Client: Which surface does the binder cover? The target is a response regulatory domain-containing protein from Bacteria candidate phyla.

Target: MRATPLAGVRILLVDDDELVRDSLQEFFVECGAVVVAAASARAGLKAFTQAPPDVLVSDLRMPPGEDGFWLIAAVRALRPEQGGEVPAVAVTGDVIAASQAMAAGFHAVHGKPPRLPDLAALVARLAGVA

Starting binder: MTDEEFVERFPTEEEKIEARVLVRMIRRHPVTFAEAEYTFLKLFPDSPFDSGTLREIYDFVRR

Structure prediction before any mutation:
């Protein structure tokens, strides 16, 4: 395994669980990534429009409020030059939500609990650095 | 002993990364050992760290 498999990859991470979000952010940074983290779908969209990432990683369930489906729909409505075609990974443990995520515009689904080395490898492939 | 000196004692890069993630989780959050262990094992289900190692890391940070 390379020490920095995500060197320079810009990730927008959206997850409402503070402990999980901070741990994921730290792991991606240890892998060389540049990470922006958001605690809600709305904060995620705001961050996205300010600086579109190379890869979006989003949890699907973020109650209360808008969820990952809302977020990906909003992102896919953007033009390509605004990041509308960004590679996106959904994180979920719900099998039904997983099938819906692909239809909603996510490129891949990663299960819960996330296996962080596997998630990093997936992000690297989607970013085109693997 | 600094956090980096502590982490460097783990033999593989994978273990160093895992230890670094856990150290920072504990430093940034008011978690009990049980909460830290639960969350860590969710994120690293194949970790070679047993509960004794996780306790050692926790105790290092919370000294």
């Amino acid at each position: 395994m390379r020490a920095t498999p995500l060197a320079g990859v810009r990730i927008l991470l959206v997850d409402d669980d503070e402990l999980v979000r901070d741990s994921l952010q730290e792991f991606f940074v240890e892998c060389g990534a540049v990470v922006v983290a958001a605690a809600s779908a709305r904060a995620g969209l705001k961050a996205f429009t300010q600086a579109p990432p190379d890869v979006l990683v989003s949890d699907l369930r973020m109650p209360p409020g808008e969820d990952g489906f809302w977020l990906i729909a909003a992102v896919r409505a953007l033009r390509p030059e605004q990041g509308g075609e960004v590679p996106a990974v959904a994180v979920t443990g719900d099998v039904i939500a997983a099938s819906q995520a692909m239809a909603a515009g996510f490129h891949a689904v990663h299960g819960k609990p996330p296996r962080l080395p596997d998630l990093a490898a997936l992000v690297a492939r989607l970013a085109g650095v693997a | 002993m600094t956090d980096e000196e502590f982490v460097e004692r783990f033999p593989t890069e994978e273990e160093k990364i895992e230890a670094r993630v856990l150290v920072r989780m504990i430093r940034r959050h008011p978690v009990t050992f049980a909460e830290a262990e639960y969350t860590f094992l969710k994120l690293f289900p194949d970790s070679p760290f047993d509960s004794g190692t996780l306790r050692e890391i926790y105790d290092f940070v919370r000294r």

Consultant: The site is a patch of helices and an adjoining loop, though the starting binder, our first baseline, has no reliable placement there. All structures and binding outcomes here are computed, not measured.

Client: What does E14R/L43N do to the binder?

Consultant: It scores below the baseline. These edits reverse a charge in helix 2 and make a helix 3 position polar, but neither design docks convincingly, so contacts cannot explain the drop.

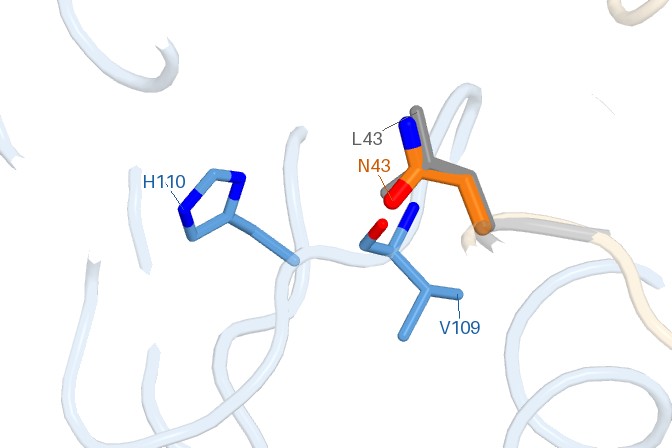
L43N near target V109 and H110, with the old binder laid onto the new pose; old side chains are gray, new ones orange and target residues blue. Here and below, any dashes link polar atoms that lie close in one sampled model; a bond that most other predictions lack is treated as absent in the text.

Client: And D46E?

Consultant: It is predicted to be neutral. This loop residue lengthens but keeps its charge, and placement stays uncertain.

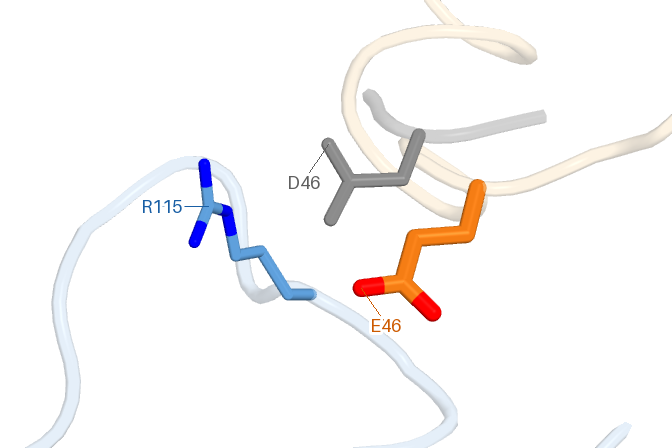
D46E beside target R115.

Client: How about V21Y/D46W?

Consultant: That is a predicted loss. With aromatics added to helix 2 and the loop, the binder still finds no settled position, and neither edit can be singled out.

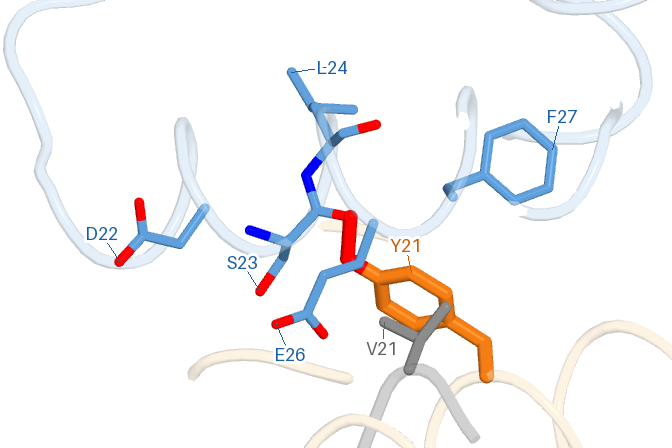
V21Y with target D22, S23, L24, E26 and F27.

Client: What of M25W/D46Y?

Consultant: This variant is less likely to bind, by the model. It enlarges side chains in the same two regions, again without a dependable complex to interpret.

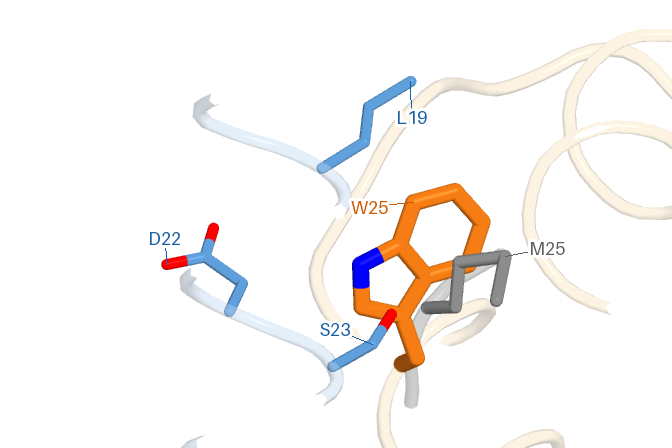
M25W with target L19, D22 and S23.

Client: What happens with K42A?

Consultant: It scores above the baseline and replaces it. The binder now docks with confidence, and A42, in helix 3, rests against target P113. A methyl group plausibly fits beside that proline ring better than a long, charged lysine.

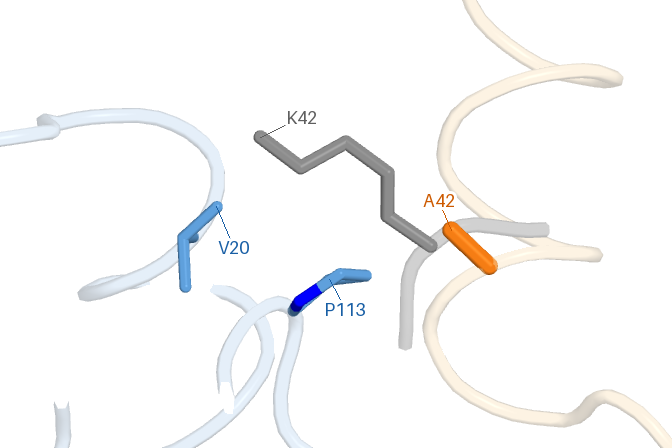
K42A with target V20 and P113.

Client: Where does R28A/P45L leave us?

Consultant: With a large predicted loss. In the baseline, binder R28 in helix 2 forms a salt bridge with target D22, and loop residue P45 lies against target R115. The variant has no trustworthy placement. Losing the charge pair or the proline's rigidity could be responsible.

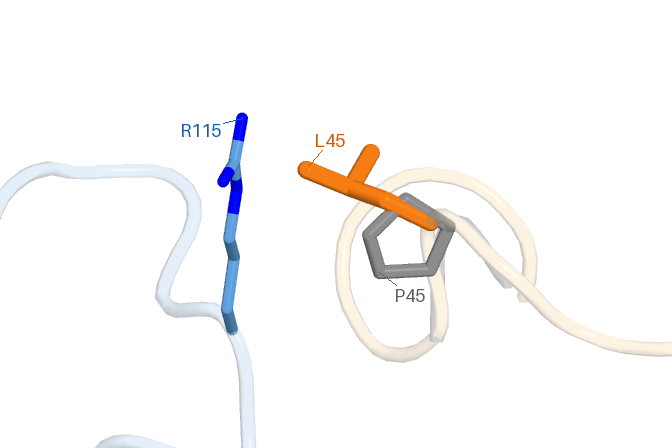
P45L beside target R115.

Client: How does H29F fare?

Consultant: It scores far below the baseline. Binder H29, in a loop, touches target E18, L19 and D22 and hydrogen-bonds to D22. Phenylalanine keeps a ring but cannot make that bond, which may be why docking becomes uncertain.

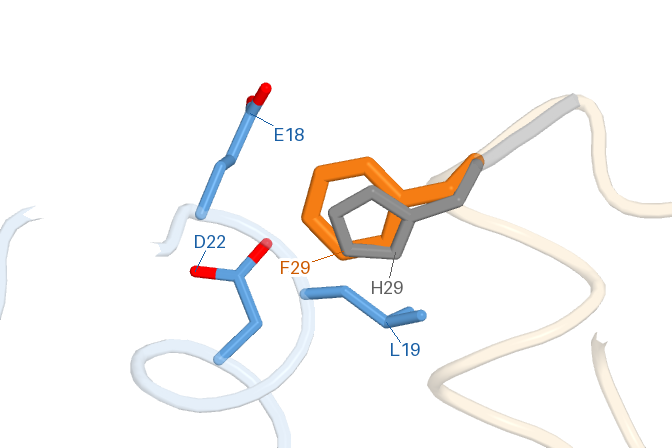
H29F laid onto the earlier design's pose, with target E18, L19 and D22.

Client: And V21K?

Consultant: It is predicted to be strongly deleterious, leaving no clear binding mode. Binder V21 nestles against target S23, E26 and F27. Lysine might seem to suit the glutamate, but this spot apparently needs something compact and nonpolar.

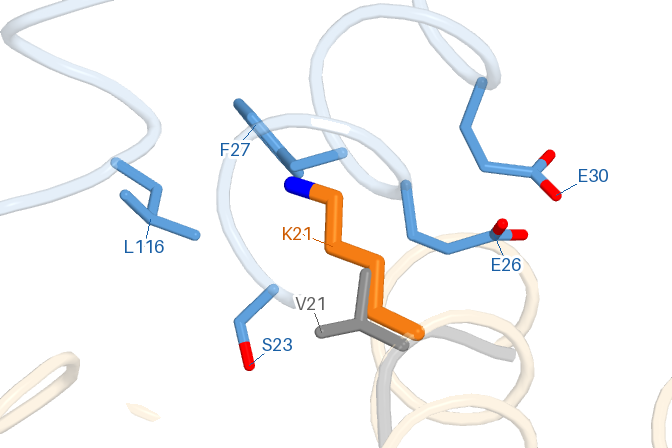
V21K laid onto the earlier design's pose, with target S23, E26, F27, E30 and L116.

Client: What about V21N?

Consultant: The model makes it much less likely to bind, with no settled placement. Asparagine is near valine in size, so putting a polar amide against target F27 is the probable cost.

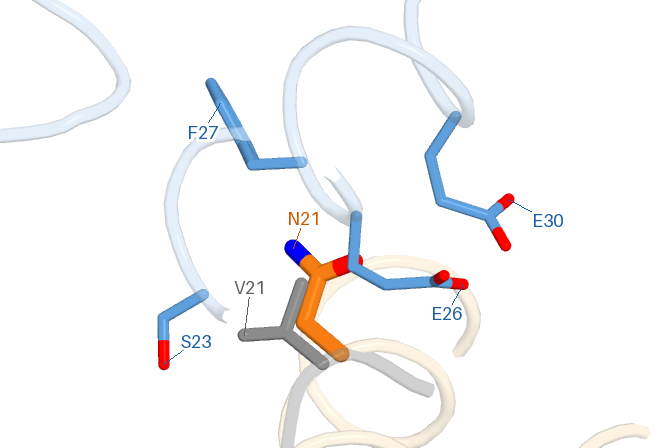
V21N laid onto the earlier design's pose, with target S23, E26, F27 and E30.

Client: What does V31T do?

Consultant: It brings a large predicted loss. Binder V31, in a loop, leans on target L19. Threonine swaps a methyl for a hydroxyl, and the docking becomes unreliable, perhaps because polarity is unwelcome beside that leucine.

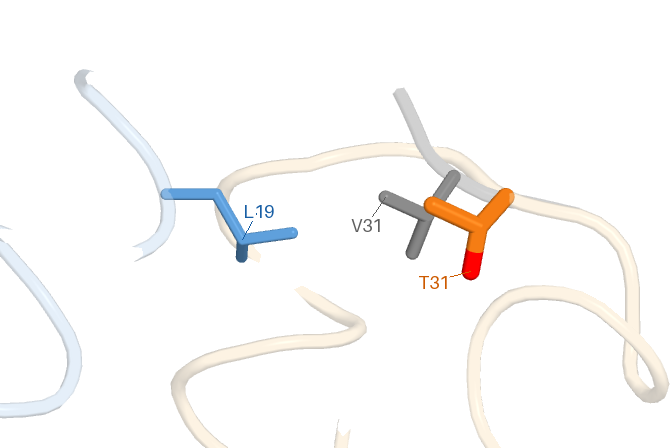
V31T beside target L19.

Client: How does R28N/T39F compare?

Consultant: It is predicted to be beneficial and becomes the baseline. Binder N28 gives up the salt bridge to target D22 and has no persistent contact here, while binder V31 leaves target L19. In helix 3, F39 meets L19 as threonine did. Its larger nonpolar surface may outweigh those losses, though neither edit is tested alone.

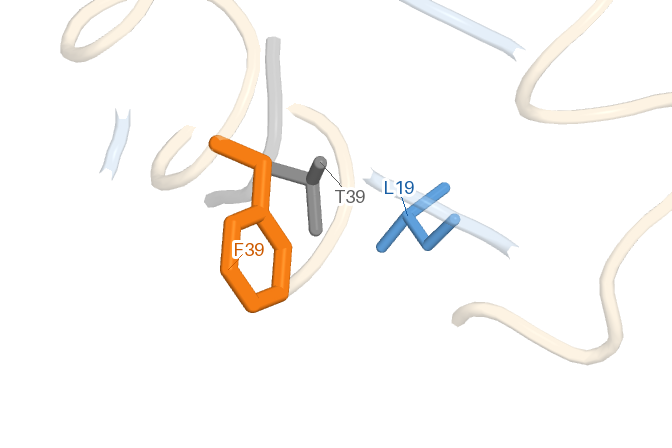
T39F beside target L19.

Client: And R20K?

Consultant: That is a predicted gain, so it carries forward. Arginine and lysine at this helix 2 position both lie against target E30 and form a salt bridge with it. The contacts do not explain the preference.

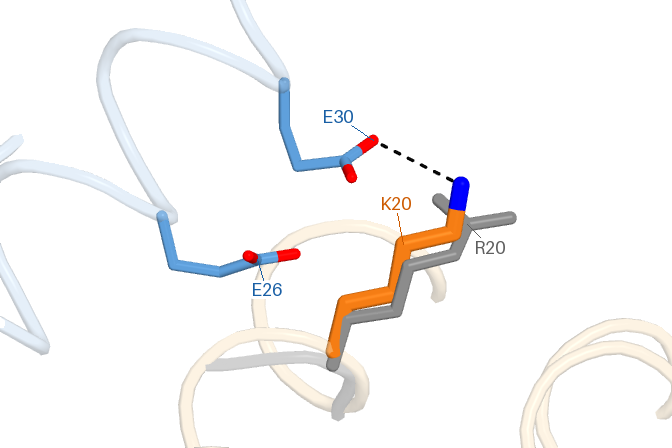
R20K with target E26 and E30.

Client: What about Y38T/Y58F?

Consultant: It scores above the baseline and takes its place. These positions, in binder helices 3 and 4, make no lasting target contact before or after. Any effect may come through the binder's own fold, and neither edit can be credited separately.

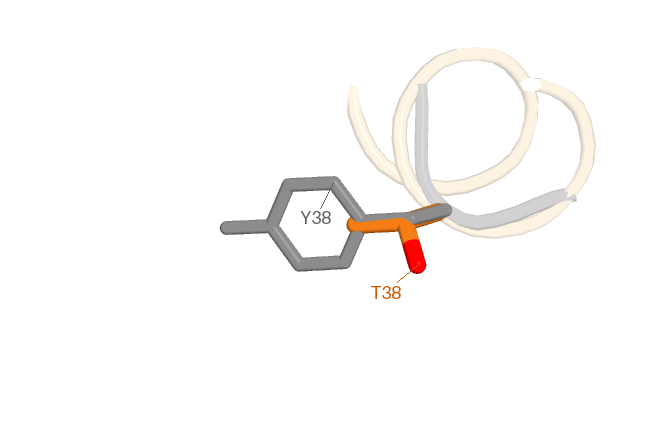
Y38T, with no target residue close enough to be drawn.

Client: What comes of K20L/L43K?

Consultant: The pair is predicted to be strongly deleterious, with no credible docking. Leucine cannot keep binder K20's salt bridge to target E30. Binder L43 sits against target P114 and L116, with a backbone-to-backbone hydrogen bond to L116, so lysine brings charge into a nonpolar spot. Either change could account for the result.

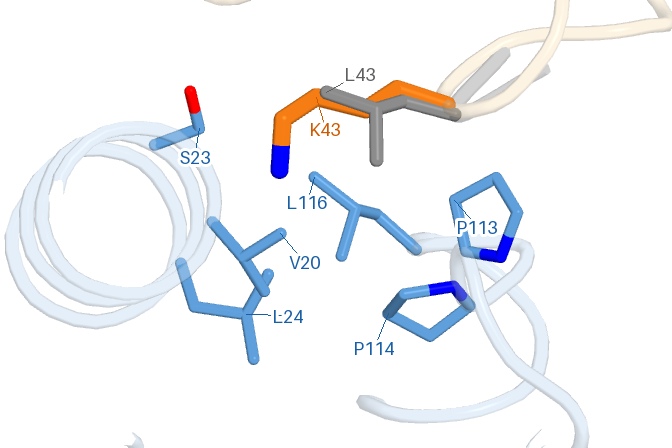
L43K laid onto the earlier design's pose, with target V20, S23, L24, P113, P114 and L116.

Client: And K20P/F39R?

Consultant: It scores far below the baseline, and its placement is uncertain. Proline removes the charge pair with target E30 and may distort helix 2. Binder F39 by now covers target L19, V20 and P113, a hydrophobic patch that arginine probably suits poorly. The two effects cannot be separated.

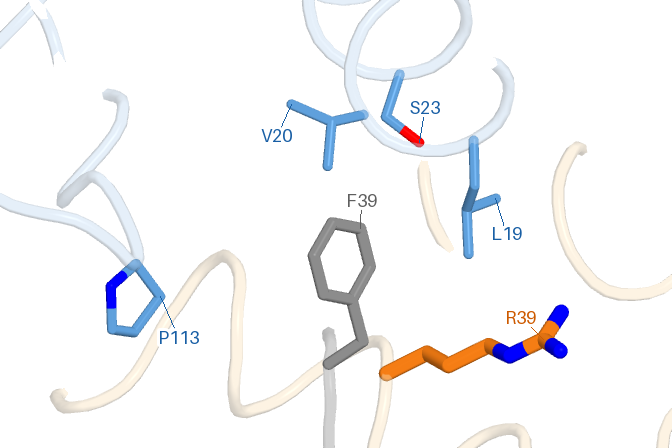
F39R with target L19, V20, S23 and P113.

Client: How does V21L do?

Consultant: It gives a large predicted loss. Leucine still touches target F27 but loses valine's contacts with S23 and E26. Binder R24 also loses its packing and salt bridge with target D22, and binder N28 loses the hydrogen bond it makes to D22 in the current baseline. The longer side chain seems to displace helix 2, suggesting that shape matters as well as hydrophobicity.

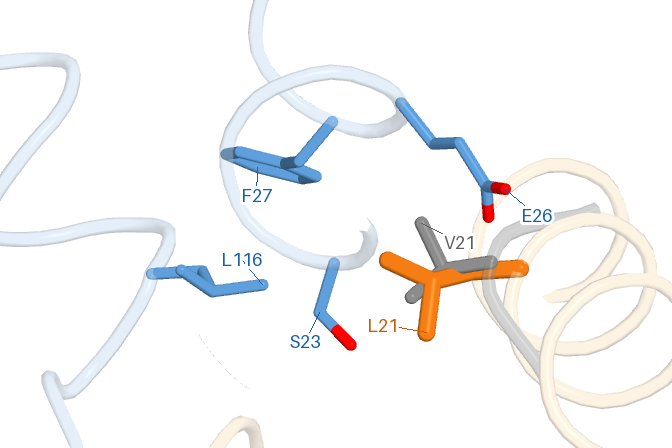
V21L with target S23, E26, F27 and L116.

Client: Which design comes out best overall?

Consultant: The one carrying R20K/R28N/Y38T/T39F/K42A/Y58F. It scores far above the start and has a confidently modelled interface.

Final binder: MTDEEFVERFPTEEEKIEAKVLVRMIRNHPVTFAEAETFFLALFPDSPFDSGTLREIFDFVRR

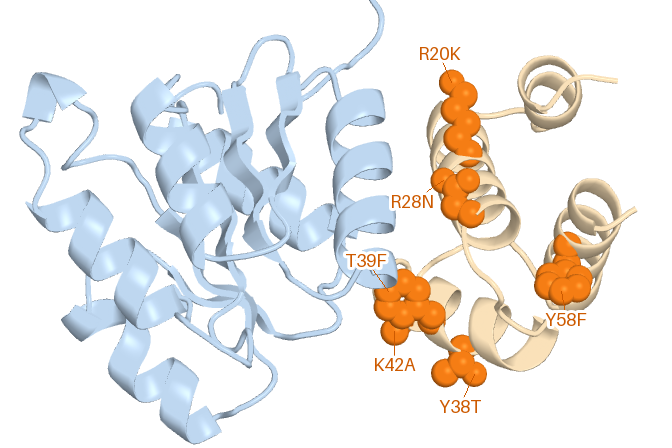
The final complex, with the target pale blue, the binder pale orange and side chains that differ from the start as orange spheres.

Client: So what does this target want from a binder?

Consultant: The predictions favor nonpolar packing bordered by partners for the target's acids. On the binder, aromatic F39 covers target L19, V20 and P113, small A42 meets P113, and L43 fits against P114 and L116. Compact V21 sits on target S23, E26 and F27. Binder I17 and F44 also reach F27, M25 meets L19, and P45 meets R115, though none of these is varied alone.

For the acids, the predictions favor lysine at binder position 20 facing target E30, and hydrogen bonding from binder H29 to target D22. The final model adds binder N28 bonding to D22, and binder R24 pairing with D22 and E26.

They disfavor longer or polar side chains at binder position 21, phenylalanine at 29, threonine at 31 and the original lysine at 42. Charge at 39 or 43 also looks unfavorable, although that evidence comes only from paired edits.